The target is a class I SAM-dependent methyltransferase from the Bacteroidota/Chlorobiota group.

Target sequence: MDQEAYLSRSQEYKHYAKHENDIHDPAYRDFVAPCTTFVKAHIPKDRKGLDYGAGPGPVISAVLQEAGYSMVEYDPFFNPNVQVLDDSYDFVVCSEVAEHFHDVKGEFERLCRRVHPASRGNDGQGYILLMTRLWSHEIDFAHWHYRRDPTHVFIYHRDTMQWIAQWLGLELVLSESQFTVMRRWND

Starting minibinder: MRRSVIPDLQRPDADRLVRLEADDDGTVYVVVVDVETDEVLEEEEVGDEDDPGENFEAALDFVR

Predicted complex (target, then binder):
Amino acid sequence: MDQEAYLSRSQEYKHYAKHENDIHDPAYRDFVAPCTTFVKAHIPKDRKGLDYGAGPGPVISAVLQEAGYSMVEYDPFFNPNVQVLDDSYDFVVCSEVAEHFHDVKGEFERLCRRVHPASRGNDGQGYILLMTRLWSHEIDFAHWHYRRDPTHVFIYHRDTMQWIAQWLGLELVLSESQFTVMRRWND
Amino acid sequence: MRRSVIPDLQRPDADRLVRLEADDDGTVYVVVVDVETDEVLEEEEVGDEDDPGENFEAALDFVR
């Protein structure tokens, strides 16, 4: 029996459907800039990315496609072609999605399996790029608006990201208040 | 002294946090605390810091 305190999947769809992002809005583009700037600086343009949980207005995909990257999009509500999850990609972007993972273990295992690992001779890949707000002890957790969103079913701390990276054998490249980068290595 | 490693859970009605903590010997505990007061409500030894995947998996059992 699927008994949950969280929103049902129908309620999640309704929540997301009423907040369509305009991919041309400069404020949305600025919000995702930590991720898109990192990709442009560290990943060759001939590489292919997956936008996991792209949503109804996939701003990251739009910005990176304009910059010349090949992007594939997946979202269980708005772009539900699960067959794209059978492929592997040079990098994976997960923006405003990880806080919605009901099966955190399974989802992070999936993300790890979807990225081509880096090696010494091929170091322009292997990236998992997460945009999710991190809690810190300076934030009053009980009254934090980010925690109070009914669709946010898992809240992350930098320590959480460190444990996830260790668990999956990933390098934690950086982990900042809204942007975390992990990297899969072949060796 | 224990290190806190936090796989936090938040639900709309959640009043608890789940943490992983390790002692000086490397023994890892799942620690459940009250979100308002930071009081320890539950504590259970779950493993060793050398087994981070098993420890994370154990913490997830307390989240649900």

All structures and binding changes here are computed predictions, not measurements.

## Variant 1

Problem: What would you expect from applying P7M+Q10Y+P12N+E57D to the starting binder?

Solution: Expect much stronger binding. The pose shifts, and on the binder's first strand Y10 and N12 now pair backbone to backbone with target I155 and V153. Proline lacks a backbone NH, so removing it plausibly helps the strands pair.

Binder M7 rests against target T160 and W163, where proline only grazed T160, and binder D57 adds a salt bridge to target K105. No single replacement can claim the gain. All four enter the template, the best design so far, on which the next variant is built.

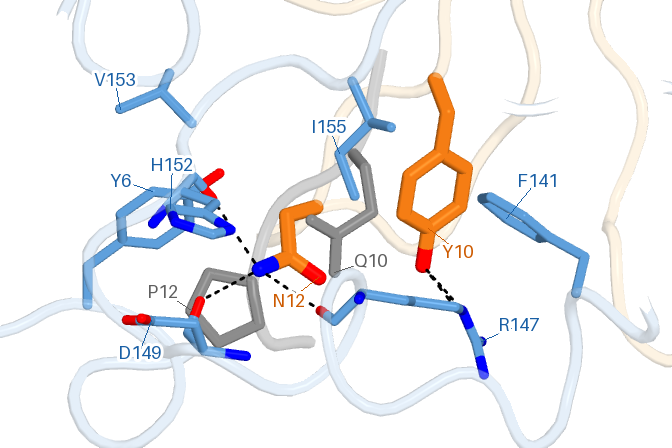
Q10Y+P12N near target F141, R147, V153 and I155, with the old binder laid onto the new pose, old side chains gray, new ones orange and target residues blue. Each close-up shows one of several predicted models, with close polar atoms joined by dashes; some don't hold up in repeat predictions, and the text doesn't count them.

## Variant 2

Problem: Does the binder hold the target better with F56H?

Solution: No, it is predicted to bind far worse. On the binder's helix, F56 lies against target V104, K105, W163 and W167. Histidine is smaller and more polar, probably a poor match for this largely greasy patch, and the variant finds no reliable placement.

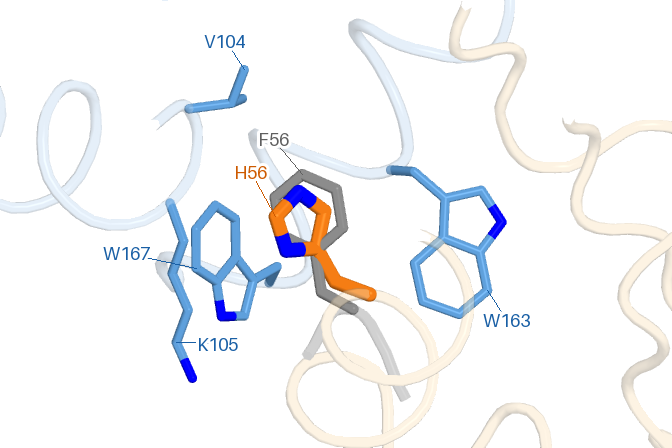
F56H beside target V104, K105, W163 and W167.

## Variant 3

Problem: Does I6L+D13E+L20E help or hurt?

Solution: It hurts predicted binding badly, leaving the pose uncertain. In the template, I6 and L20 both touch target W163, while D13 hydrogen-bonds to target Y6. Putting a charge against tryptophan makes L20E a natural suspect, though the other replacements may contribute.

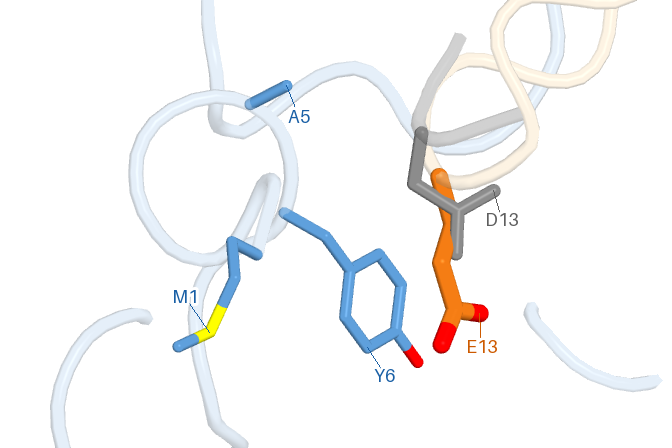
D13E beside target M1, A5 and Y6.

## Variant 4

Problem: True or false: V35K would boost the binder's affinity.

Solution: False; predicted affinity goes down. In a binder loop, lysine keeps valine's contact with target F141 and also reaches W135, but binder Y10 stops packing against target R147. A positive charge may be unwelcome near that arginine. The template keeps valine.

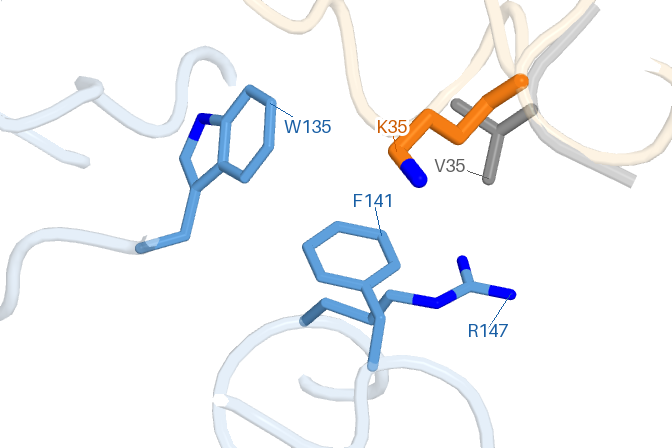
V35K with target W135, F141 and R147.

## Variant 5

Problem: Can you tell whether binding gets worse or better with R11L+F56A?

Solution: Far worse, by the prediction, with no dependable pose. Binder R11 had leaned on target F154, and alanine removes the ring that met target V104, W163 and W167. Given the F56H result, losing that ring is a likely cause, although R11L is not tested alone.

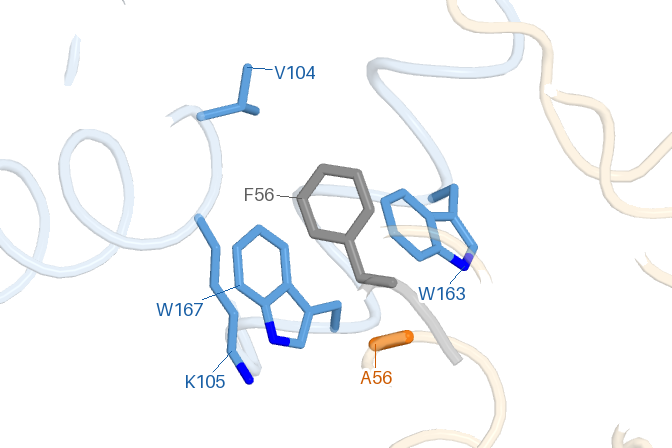
F56A facing target V104, K105, W163 and W167.

## Variant 6

Problem: Could D8E weaken the interaction?

Solution: Unlikely; it is predicted to strengthen it. Binder D8 sat near the like charge of target D159. Glutamate keeps the packing against target W135 and H157 and the backbone hydrogen bond to T160, and adds hydrogen bonds to H137 and H157. Its extra carbon apparently carries the charge away from the aspartate and toward the histidines. D8E joins the template.

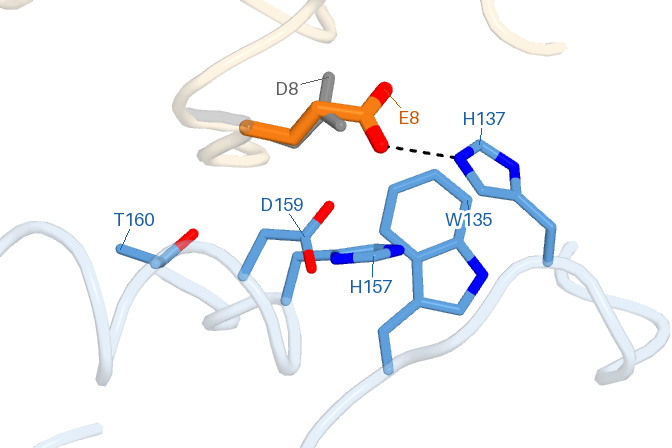
D8E among target W135, H137, H157, D159 and T160.

## Variant 7

Problem: What should we expect from N12E+L17G+G53S+F56Y?

Solution: Expect much weaker binding, with no convincing pose. In the template, N12 hydrogen-bonds to the backbone of target R147, D149 and H152, and glutamate's side chain cannot donate such bonds. L17G removes a side chain touching target W135, G53S alters a residue whose backbone bonds to target K105, and F56Y brings a hydroxyl to the greasy patch. Any of these could be responsible.

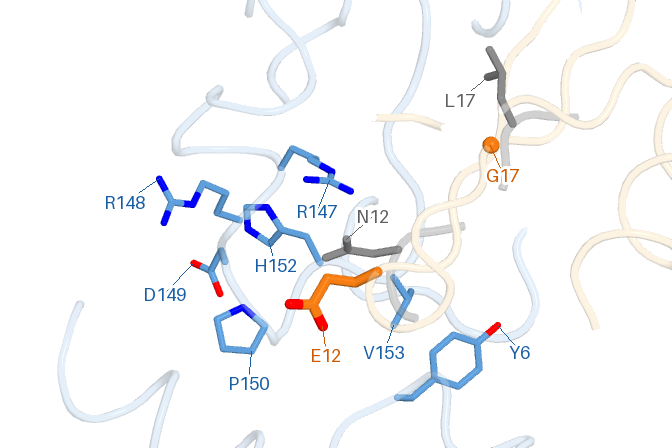
N12E+L17G, shown with target R147, D149, H152 and V153.

## Variant 8

Problem: Is binding better with D15W+E36W+L60Y?

Solution: No, the prediction is far worse, and the binder cannot be placed with confidence. Binder D15 and E36 both formed salt bridges with target R147, which tryptophan cannot do. Binder L60 touched target F154, where tyrosine may be too large. Lost charge and added bulk cannot be separated here.

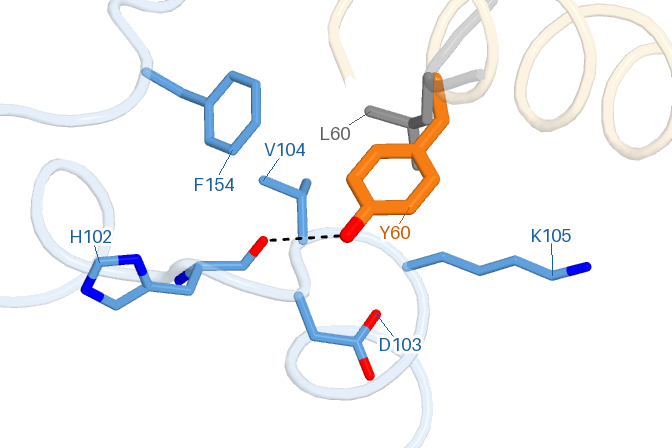
L60Y near target H102, D103, V104, K105 and F154.

## Variant 9

Problem: Does P52L help or hurt?

Solution: Neither; predicted binding stays about the same. On the binder's helix, P52 already touches target W163 and W167. Leucine keeps both and adds Q166, which seems to be worth little. The template retains proline.

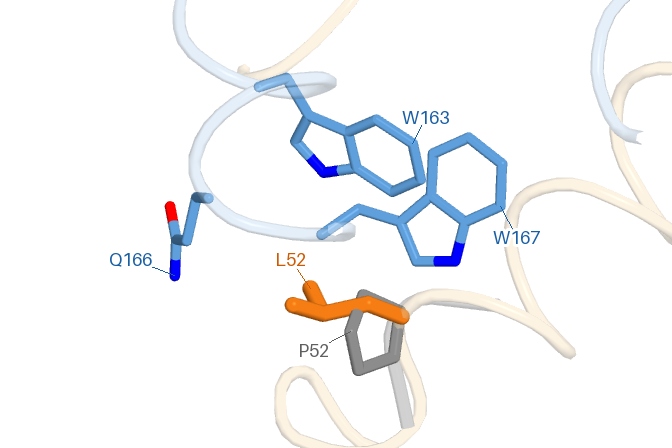
P52L against target W163, Q166 and W167.

## Variant 10

Problem: True or false: Y10N+V35L+G53L+D57E raises affinity.

Solution: False; computed affinity falls sharply, and no trustworthy pose emerges. Y10N removes the ring that lay against target F141, R147 and I155, a plausible cost. But V35L also changes a contact with target F141, and G53L and D57E alter partners of target K105, so the cause remains open.

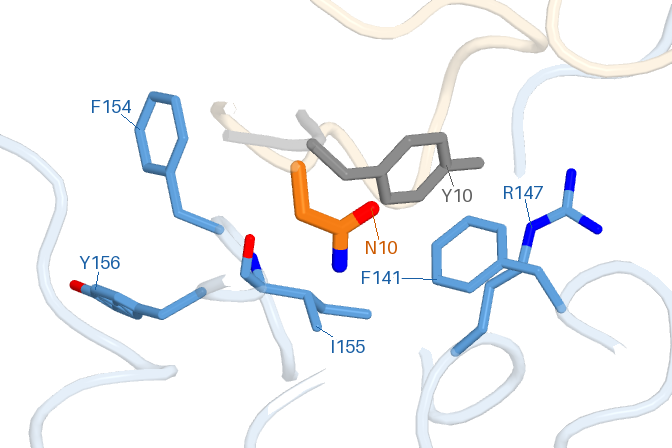
Y10N near target F141, R147 and I155, with the variant laid onto the earlier design's pose.

## Variant 11

Problem: Which way does binding move with L9Y+D13E+A14K+L20F?

Solution: It is predicted to get far worse. Binder L9 touched target F154 and Y156, whereas tyrosine keeps only F154. Binder E13 and F20 retain their respective target partners, Y6 and W163, and position 14 still has no lasting contact.

Elsewhere, binder F56 loses target V104 and K105 while gaining I164. Perhaps the larger rings disturb how the helix sits.

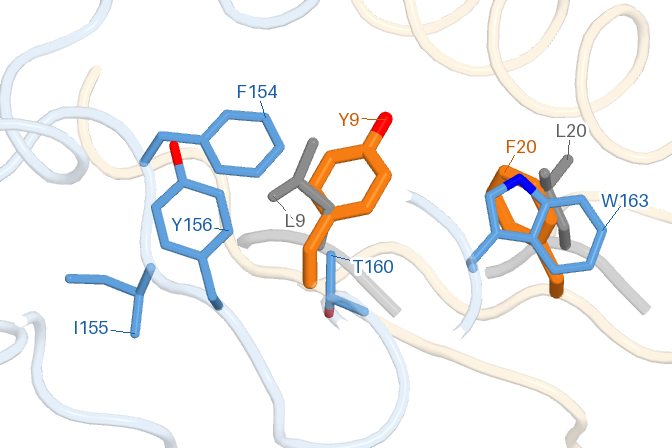
L9Y+L20F with target F154, Y156, T160 and W163.

## Variant 12

Problem: Could E8K+L9R+A14E weaken the interaction?

Solution: Yes, modelled binding weakens greatly, and the binder adopts a different pose. Binder E8 had bonded to target H137, H157 and T160, but K8 merely brushes target V153. Binder R9 gives up leucine's packing against target F154 and Y156 and lands near the like charge of R147. Position 14 remains without a steady partner, suggesting that the positive charges on the strand are the trouble.

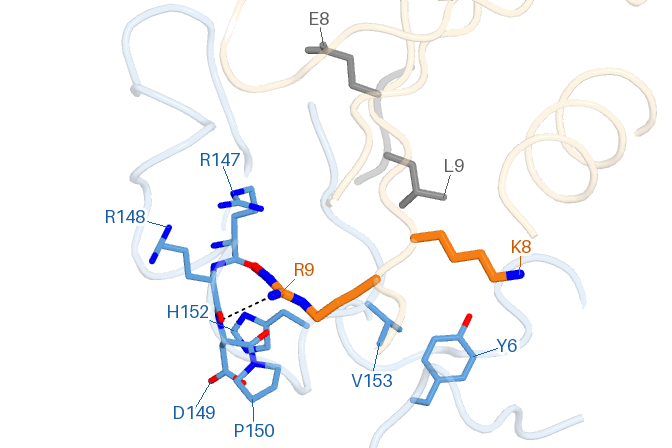
E8K+L9R near target R147 and V153, with the old binder laid onto the new pose.

## Variant 13

Problem: What would you expect with A14L+L60A?

Solution: Expect stronger binding. Binder A60 still touches target F154, while L14, like the alanine before it, has no consistent contact. Among other adjustments, binder F56 now reaches target F108, and binder L17 reaches target F141. A smaller residue at 60 may let the helix settle, though neither replacement is tested alone. Both enter the template.

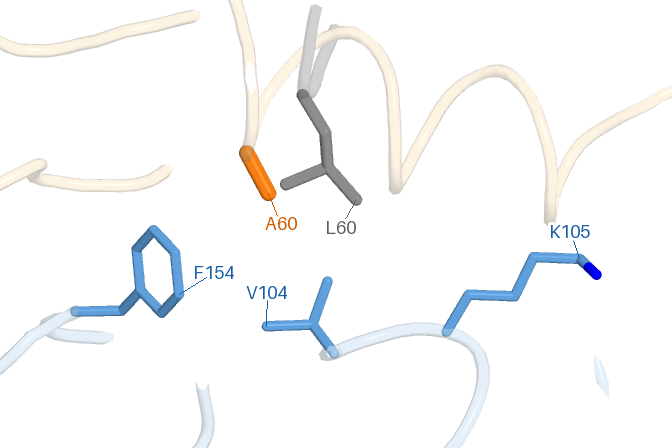
L60A beside target V104, K105 and F154.

## Variant 14

Problem: Does the binder do better with I6V+L17V+V63L?

Solution: Yes, predicted binding improves. Binder V6 keeps the contact with target W163, binder V17 keeps target W135 but loses F141, and position 63 has no steady contact before or after. These contacts do not explain the gain. All three replacements are carried forward.

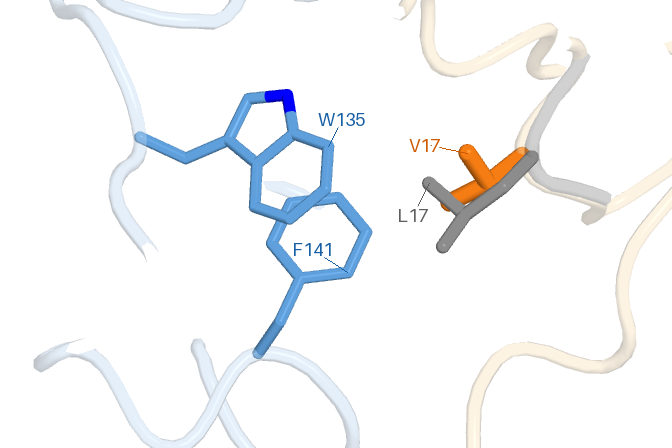
L17V with target W135 and F141.

## Variant 15

Problem: Does E8D+N12K+D57E+A60L help or hurt?

Solution: It hurts predicted binding greatly. E8D loses the hydrogen bond to target H137, reversing an earlier gain. A60L adds contacts with target V104 and K105, but binder F56 loses target F108, consistent with leucine propping up the helix. Binder K12 keeps its backbone pairing with target V153 but trades a hydrogen bond to H152 for one to R147, and binder E57 still touches target K105. The loss cannot be assigned to one replacement.

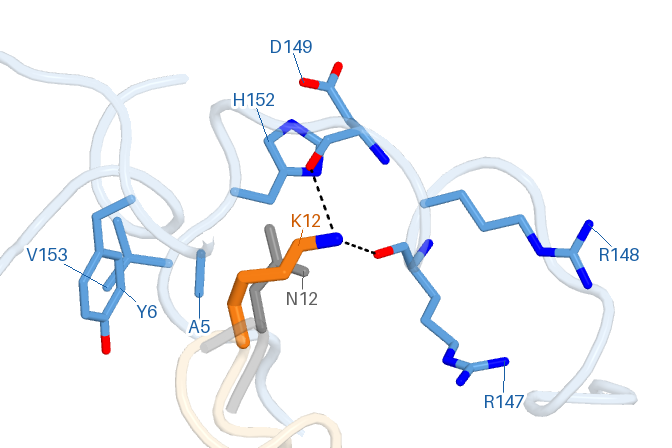
N12K near target R147, D149, H152 and V153.

## What the target wants

The best design is variant 14, predicted to bind far better than the start, with a confidently modelled interface. It carries I6V+P7M+D8E+Q10Y+P12N+A14L+L17V+E57D+L60A+V63L.

Final sequence: MRRSVVMELYRNDLDRVVRLEADDDGTVYVVVVDVETDEVLEEEEVGDEDDPGENFDAAADFLR

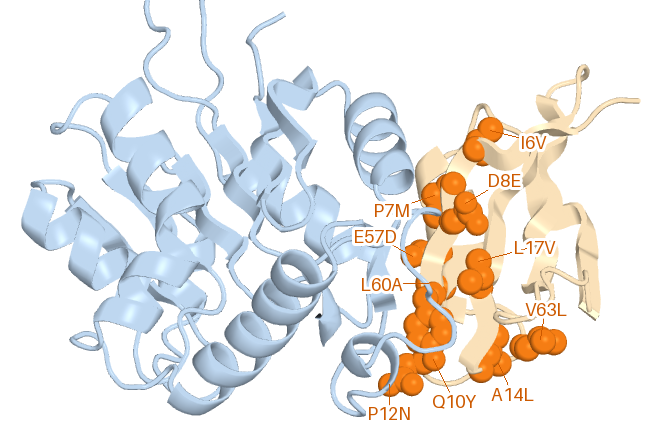
The final complex, with the target pale blue, the binder pale orange and side chains that differ from the start as orange spheres.

The predictions favor a binder strand that pairs with target V153 and I155, and a helix that covers the hydrophobic patch around target V104, F108, W163, I164 and W167. Single replacements give the clearest evidence: phenylalanine over histidine at binder position 56, glutamate over aspartate at 8, and valine over lysine at 35. Position 52 accepts proline or leucine.

Grouped replacements suggest the rest. The favored binder has methionine at 7 against target W163, leucine at 9 against target F154 and Y156, tyrosine at 10 against target F141, and asparagine at 12 to bond with the target's loop backbone. It keeps aliphatic side chains at 6, 17 and 20, an acid at 15 for target R147, and a small residue at 60.

The predictions disfavor variants that put positive charge at binder positions 8, 9 or 35, a charge at 12 or 20, or bulky rings at 9, 15, 20, 36 or 60, as well as every variant tried that gives up F56.